Client: The target is a glutamine amidotransferase domain-containing protein from Methanocorpusculaceae.

Target sequence: MTVAIFWDSKMTFHRLVEDSACPCEAVTPLLLSAPFYRGKYTGVIIPTGFGNTSYSKLLPALRACSGRIERYLEEGGRLLVFGAADASPNRYDWLPVDVEYHFAFGEHCLDVDTSSPRTSIFDGYDLTNFATDGWFETYEGKPLATAENGCPVLIECPIGKGTLLLASTHEYPSCTFLKKFSEGDAVSF

Starting nanobody, numbered sequentially along the chain: DVQLVESGGGLVQAGGSLGLSCAASGTIFIGAIMGWYRQAPGKQREMVATSISERNTNYADSAKGRFTISRDNAKNTVYLQMNSLKPEDTAVYYCNYLPRYAMMDGNDYWGQGTQVTVSS

Co-folded model of the target and the binder:
């Protein structure tokens, strides 16, 4: 089992995945652009801030890899994408879904669909005061958690054999979630 | 300024017990991930236990069943109770504080460490 995090450098999130679940591969924008780059992952994570040039140069690489990302999902891949942390409306245009993200840091009382195993992402947190970097206003798929304004902060989007998770949550995923997210068959990227 | 101060380390015989504590200042524990890590000479630092809340904990396989992490959010203190200690538990034990909003900032904080020595 190997999870990849696509980001400019190693961060604490890589350590949390390794502490909780499995080996974590650091995949930079430069590596994503290399013609020899190959990966095989049980899951891929795109961290908060990927759409904000103050924090990351990842977005151009994601756009260039949009076909690989779609194929990875269609073939059974799992992809977790956090908030872009930017107000521009086009930060999710590399995904095979129509989605609008509204960037606004704040705490919210969340209504969570406890029938879904993906909502273990919230385990251990206070759902009456949960940090988010925004919400989704236009989306496809099933909302799994919704802020009091009626907008989702966690969405599950089946794509082919795979699963896209969109999150505007601004707390690290629970250990329980990371274990489950990392399980199953690895898919070629 | 965040400060983390570990205490409770020392020398103990195999099979014995020790309780570690980590007093934190300049911290907000609600929503923060607290952890205990250890580093033996010549080895990489490894996770021992982590806690998001009083009820959400994670343990390394080597610690499971013997060690218990707990936290007191009102006192900004995290604890590690270590039972059935073995010589291979000998290490410097570090407290780790990962703030609630660290996902974008990336910063976490470490204490100075406390030595635990388990004699055979």
């Amino acid at each position: 089992m190997t999870v990849a995090i696509f980001w400019d450098s190693k961060m604490t999130f890589h350590r949390l995945v390794e502490d909780s679940a499995c080996p974590c591969e650091a995949v930079t924008p430069l590596l994503l652009s290399a013609p020899f780059y190959r990966g095989k992952y049980t899951g891929v994570i795109i961290p908060t801030g990927f759409g904000n040039t103050s924090y990351s140069k990842l977005l151009p690489a994601l756009r260039a890899c949009s076909g690989r990302i779609e194929r990875y999902l269609e073939e059974g891949g799992r992809l977790l994408v956090f908030g872009a942390a930017d107000a521009s409306p086009n930060r999710y245009d590399w995904l095979p879904v129509d989605v609008e993200y509204h960037f606004a840091f704040g705490e919210h009382c969340l209504d969570v669909d406890t029938s879904s195993p993906r909502t273990s992402i919230f385990d251990g947190y206070d759902l009456t005061n949960f940090a988010t970097d925004g919400w989704f206003e236009t989306y496809e798929g099933k909302p799994l958690a919704t802020a009091e304004n009626g907008c989702p902060v966690l969405i599950e989007c089946p794509i082919g054999k795979g699963t896209l998770l969109l999150a505007s949550t601004h707390e690290y995923p629970s250990c329980t979630f990371l274990k489950k997210f990392s399980e199953g068959d690895a898919v070629s990227f | 300024d965040v400060q983390l101060v570990e205490s409770g380390g020392g020398l103990v015989q195999a099979g014995g017990s020790l309780g570690l504590s980590c007093a934190a200042s300049g911290t907000i524990f609600i929503g923060a991930i607290m952890g205990w890590y250890r580093q033996a000479p010549g080895k990489q630092r490894e996770m021992v236990a982590t806690s998001i809340s009083e009820r959400n904990t994670n343990y390394a396989d080597s610690a499971k069943g013997r060690f218990t992490i707990s936290r007191d959010n009102a006192k900004n203190t995290v604890y590690l109770q270590m039972n059935s200690l073995k010589p291979e538990d000998t290490a410097v034990y570090y407290c780790n504080y990962l703030p609630r909003y660290a996902m974008m900032d990336g910063n976490d904080y470490w204490g100075q460490g406390t030595q635990v020595t388990v004699s055979s």

Consultant: All structures and binding effects here are computed rather than measured.

Client: What does M104I, in the nanobody's CDR3, do?

Consultant: It is predicted to be harmless, with no clear gain, so the baseline stays. Methionine rests against target T48, Y55, A85, F105 and H170. The shorter isoleucine gives up A85 and F105 but picks up G49, apparently an even trade.

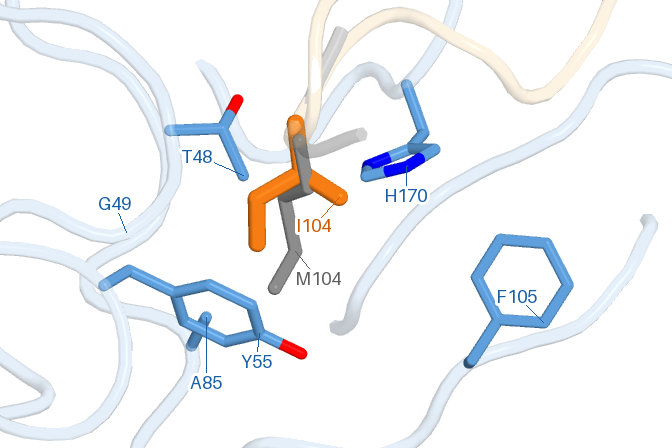
M104I beside target T48, Y55 and H170, with the old side chain gray, the new one orange and target residues blue. The close-ups each come from a single predicted structure, whose polar contacts are dashed; the text goes by what most predictions agree on, which may be fewer bonds.

Client: What about Y101R, also in CDR3?

Consultant: This candidate is predicted to bind better and becomes the baseline. Tyrosine hydrogen-bonds to target E107, whereas arginine forms a salt bridge with it, keeps the contact with target A131 and adds a backbone hydrogen bond to target E171. A positive charge probably suits this acidic patch.

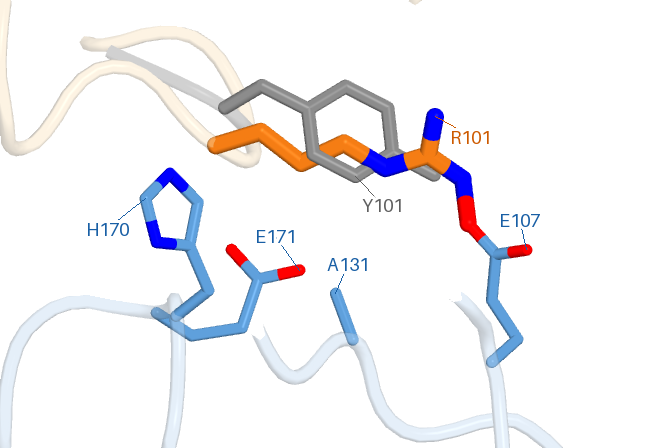
Y101R with target E107, A131 and E171.

Client: And G31S in CDR1 together with N56Y in CDR2?

Consultant: The pair is inferior by the score and is dropped. Tyrosine extends position 56's contact from target G124 to D123, while serine loses glycine's faint touch on target Y125. Binder R100 trades partners, and binder Y37 loses its hydrogen bond to target R15. Either substitution could be responsible.

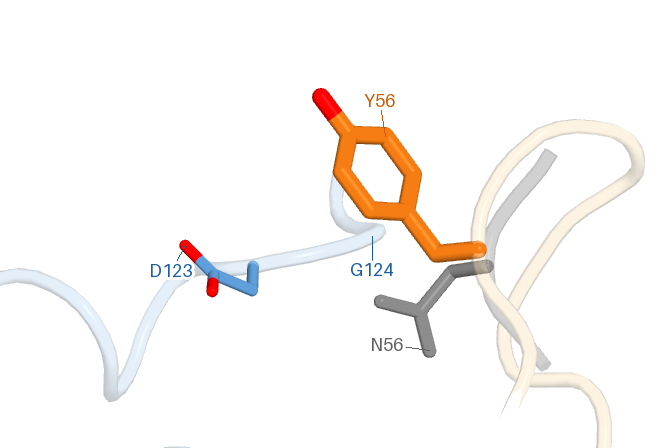
N56Y with target D123 and G124.

Client: How does M104F fare?

Consultant: It is predicted to bind far worse. Phenylalanine keeps target T48, Y55, A85 and H170 but loses G49 and F105. A broad, rigid ring may fit poorly where flexible methionine can adapt.

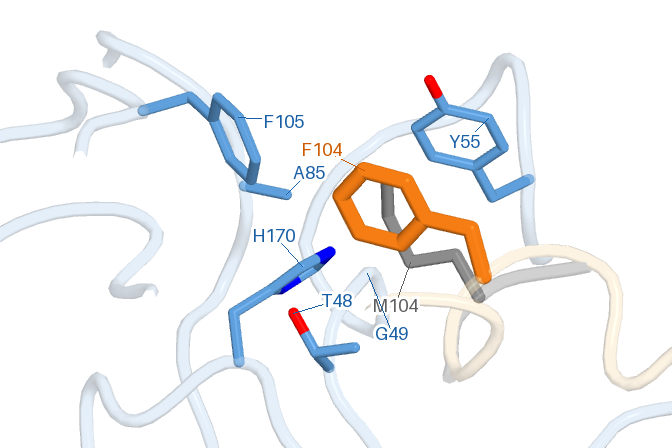
M104F among target T48, Y55, A85 and H170.

Client: Suppose CDR3 takes both A102L and G106D?

Consultant: The predicted effect is strongly negative. Alanine's backbone hydrogen-bonds to target Y172. Leucine bonds to target H170 instead and presses against target F13, F82, E171 and Y172, while binder M103 loses F82. Aspartate adds a hydrogen bond to Y172, which glycine only grazes. The loop may be displaced despite the extra contacts, though I cannot separate the two substitutions.

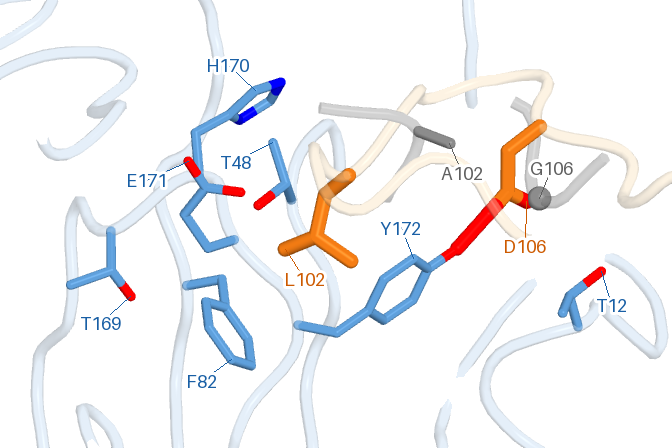
A102L and G106D near target F82, H170 and Y172.

Client: What happens with I52S and S53Y in CDR2?

Consultant: Together they are predicted to be very harmful. In the baseline, I52 lies against target G124, Y125 and S174, and S53 brushes G124. The candidate has no reliable modelled placement, so I cannot describe new contacts. Losing isoleucine's nonpolar surface or adding tyrosine's bulk could each matter.

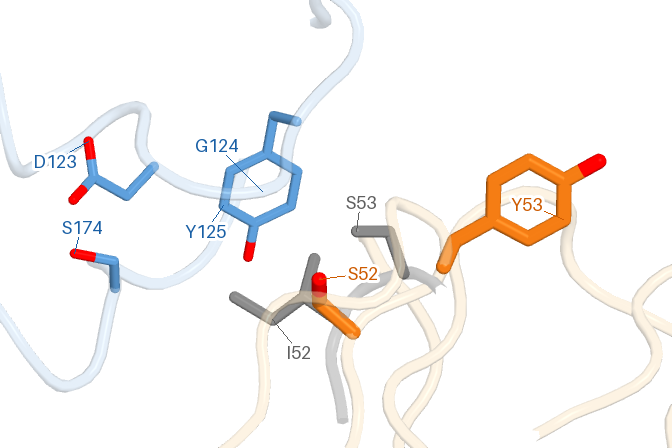
I52S and S53Y laid onto the earlier design's pose, near target G124, Y125 and S174.

Client: And I52N with N58Y, in the same loop?

Consultant: This candidate is far inferior by the score, and its position on the target is also uncertain. Besides replacing I52, it removes an asparagine that touches target C175 and hydrogen-bonds to target K179. Two supports change at once, so neither takes the blame alone.

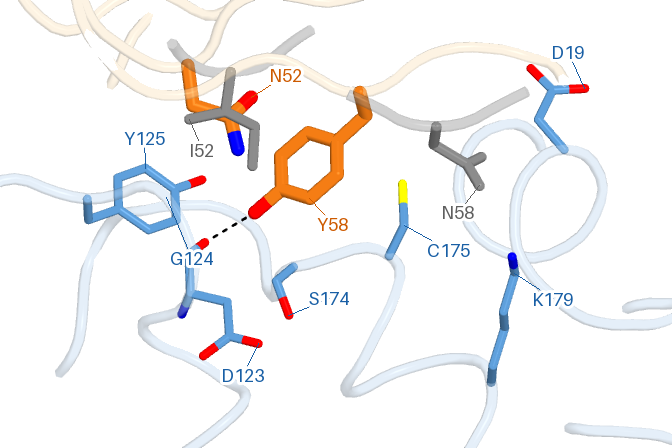
N58Y and I52N near target Y125, C175 and K179.

Client: What does M103V do in CDR3?

Consultant: Predicted binding is much worse. Methionine nestles against target F82, H170, E171 and Y172, whereas valine only skims target M11, T48, H170 and Y172. Binder R101 also loses its backbone bond to E171. Valine seems too short to fill this largely aromatic site.

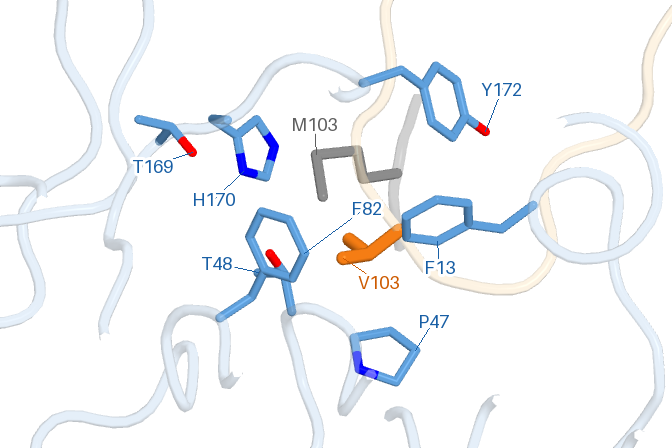
M103V near target F82, H170 and Y172.

Client: How about G106S?

Consultant: The predicted effect is large and negative. Glycine lightly touches target T12 and Y172. Serine makes a backbone hydrogen bond to T12, while binder M104 loses target A85. These shifts hardly explain so large a drop, but the loop may need glycine's small size or backbone freedom.

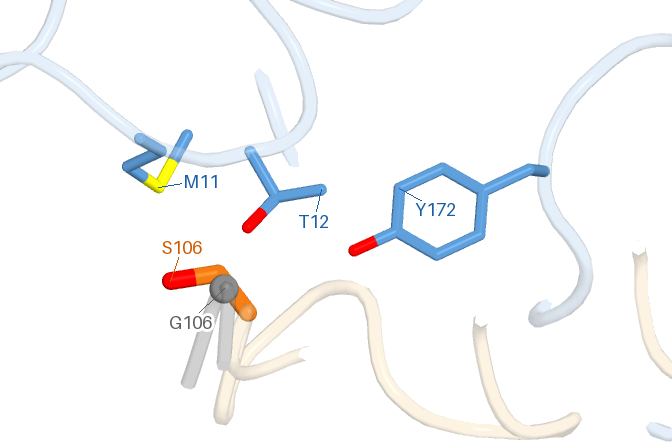
G106S with target M11, T12 and Y172.

Client: And G31L in CDR1?

Consultant: It is predicted to be very harmful. Glycine grazes target Y125, but leucine finds no lasting partner. In CDR3, R100 and R101 lose hydrogen bonds to target N129 and E171, respectively. I infer an indirect effect, perhaps through the shape of CDR1.

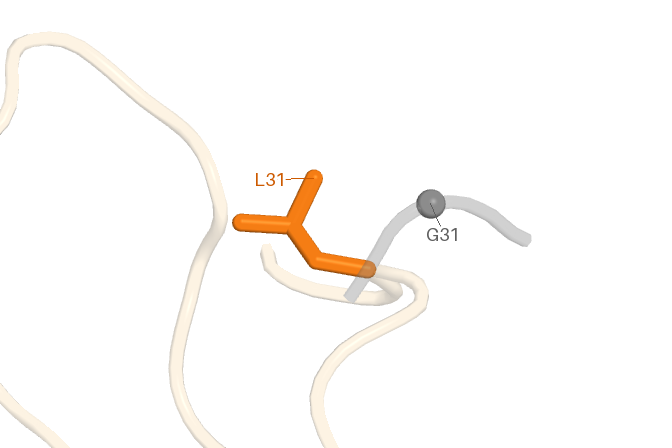
G31L with the old binder laid onto the new pose and no target residue close enough to draw.

Client: What comes of E54G in CDR2?

Consultant: It is superior by the score and joins Y101R in the baseline. Neither glutamate nor glycine touches the target consistently, although binder N56 gains contact with target D123. Removing a negative charge or freeing the turn might help, but the contacts do not settle why.

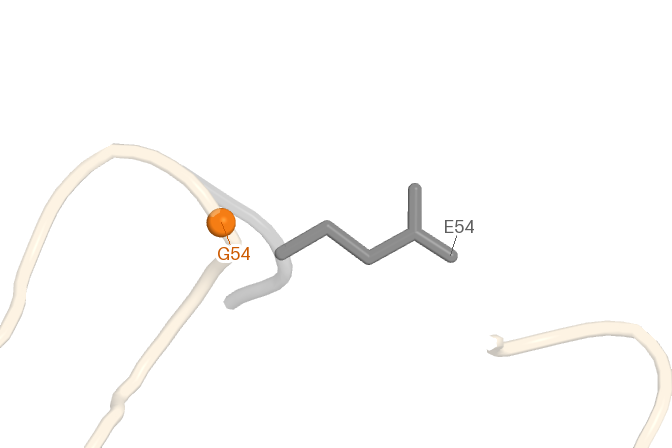
E54G, with no target residue close enough to draw.

Client: How does M104I fare on this baseline?

Consultant: The predicted effect is neutral, and it is not adopted. Isoleucine holds on to target T48, Y55 and H170 while releasing G49 and A85, which suggests those two contacts are dispensable.

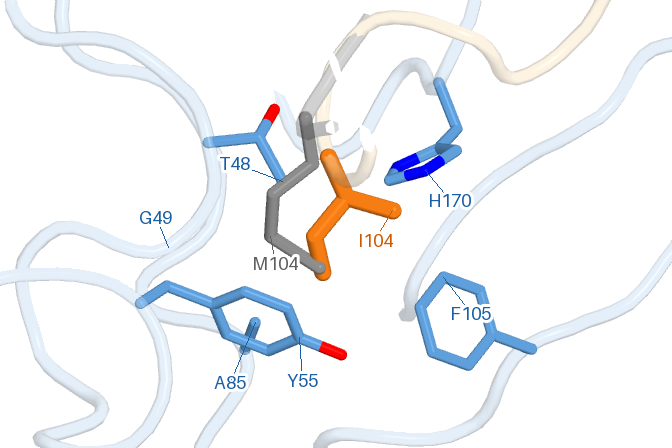
M104I beside target T48, Y55 and H170.

Client: What about N96W, at the base of CDR3?

Consultant: That candidate is predicted to bind worse. Asparagine hydrogen-bonds to target R15, whereas tryptophan leans on R15 and L16 without that bond. Binder N56 also shifts, losing target G124 and bonding to T176. A small polar partner for the arginine appears preferable to more bulk.

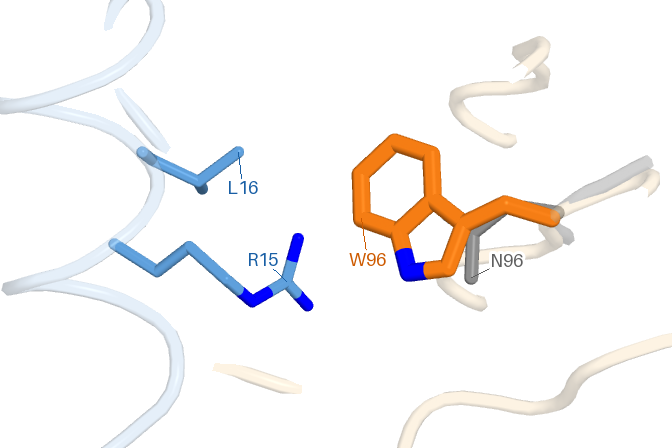
N96W with target R15 and L16.

Client: And T57I in CDR2 combined with M104I?

Consultant: The pair is predicted to be helpful, and both enter the baseline. Position 57 only brushes target C175 before and after. I104 retains just target Y55 and H170, while binder M103 picks up target T48. Binder K64 also no longer sits near the like-charged target K179, though that happens in several inferior candidates too. Since M104I alone is neutral, the gain presumably comes from T57I or the combination, for reasons the contacts leave unclear.

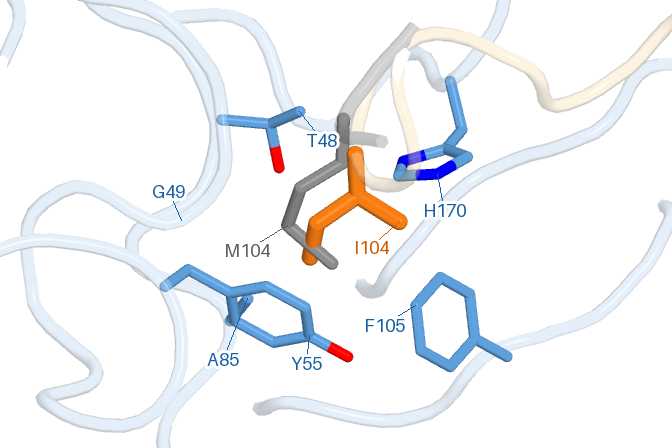
M104I with target T48, Y55 and H170.

Client: What follows from I52D with A102G?

Consultant: They are far inferior by the score, and no dependable complex emerges. Aspartate puts a charge where isoleucine meets target G124, Y125 and S174. Glycine might loosen the backbone that bonds to target Y172. This candidate cannot tell those effects apart.

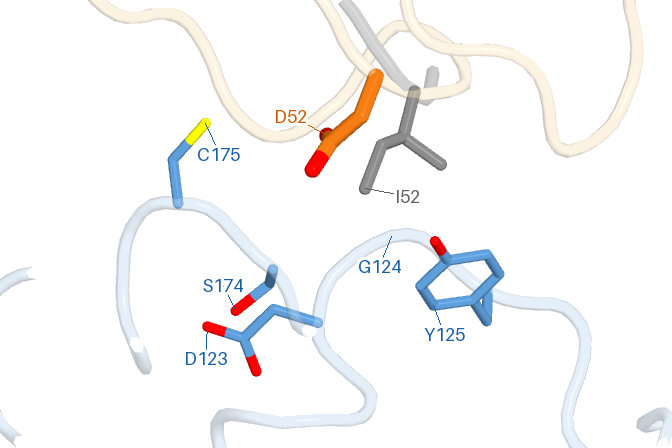
I52D near target G124, Y125 and S174.

Client: How does G31I do?

Consultant: It is predicted to bind much worse. Isoleucine makes no persistent target contact, and CDR3 again suffers: L98 loses target L16, M103 loses target T48, and R101 loses its backbone bond to target E171. Every candidate replacing G31 is inferior, suggesting that the loop's shape depends on glycine.

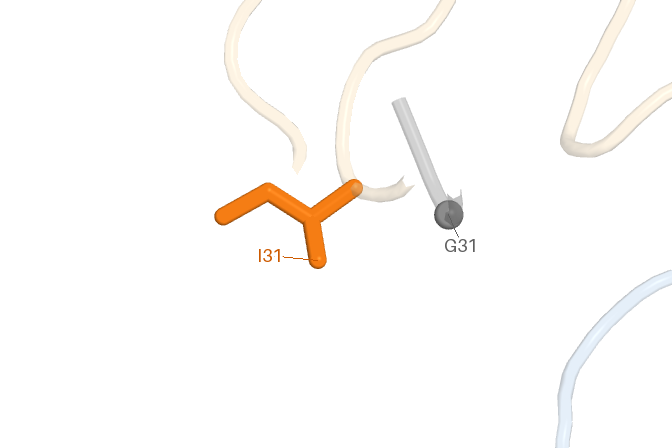
G31I, with no target residue close enough to draw.

Client: And I104P?

Consultant: Its predicted effect is negative. Proline keeps target Y55 and gains target W7 and T48, but loses H170. Binder A102 also loses its backbone bond to target Y172, so proline's constrained backbone may distort the loop.

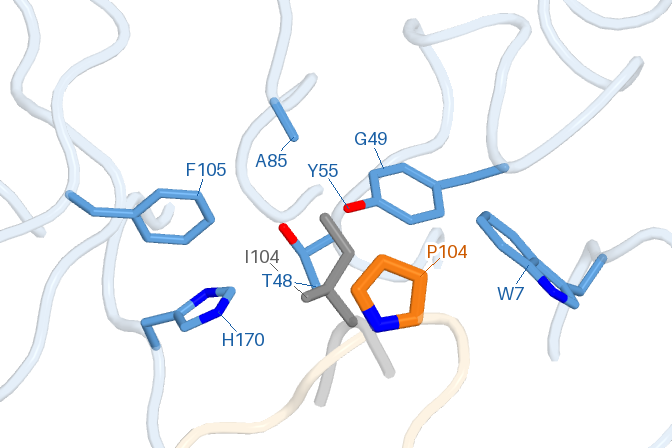
I104P near target W7, T48, Y55 and H170.

Client: What about I52D alone?

Consultant: It is predicted to be very harmful, again leaving the binding arrangement unresolved. Replacing I52 is thus enough to cause a large drop without A102G. Its contact with target G124, Y125 and S174 probably needs nonpolar bulk, which fits the serine and asparagine candidates too.

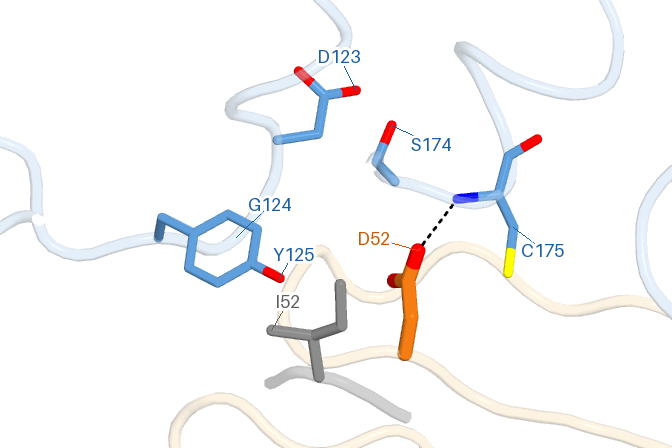
I52D beside target G124, Y125 and S174.

Client: Which design comes out best overall?

Consultant: The one carrying E54G, T57I, Y101R and M104I. It is predicted to bind far better than the starting nanobody, and its interface is modelled with confidence.

Final sequence: DVQLVESGGGLVQAGGSLGLSCAASGTIFIGAIMGWYRQAPGKQREMVATSISGRNINYADSAKGRFTISRDNAKNTVYLQMNSLKPEDTAVYYCNYLPRRAMIDGNDYWGQGTQVTVSS

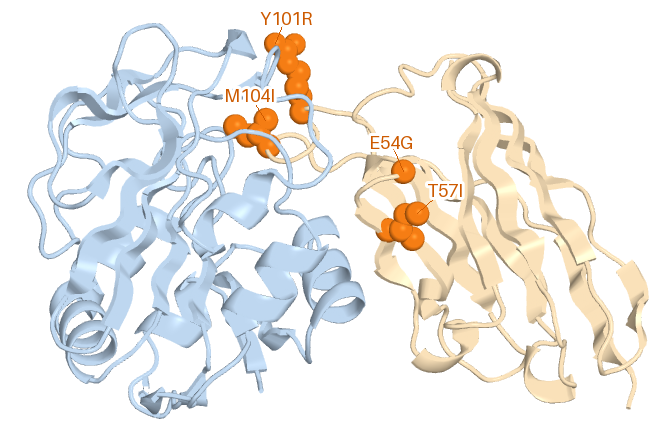
The whole final complex, with the target pale blue, the binder pale orange and side chains that differ from the start as orange spheres.

Client: So what does this target want from a binder?

Consultant: The predictions favor arginines at binder positions 100 and 101, facing target E171 and E107. They favor a long nonpolar M103 against target F82, H170 and Y172, methionine or isoleucine at 104 beside target Y55, and a nonpolar I52 against target Y125. Glycine at 54 is also favored, as is I57 when paired with I104.

Target R15 and D19 draw polar partners: binder Y37 bonds to both, N96 and D108 to R15, and N58 to the backbone of D19 and to target K179. Binder L98 covers target T12, L16 and Y172. Of these binder positions, only 96 is varied alone, so the others' importance is inferred from contacts.

The predictions argue against polar or charged residues at 52, tryptophan at 96, valine at 103, and phenylalanine or proline at 104. They also favor leaving G31 and G106 alone, even though both touch the target only lightly.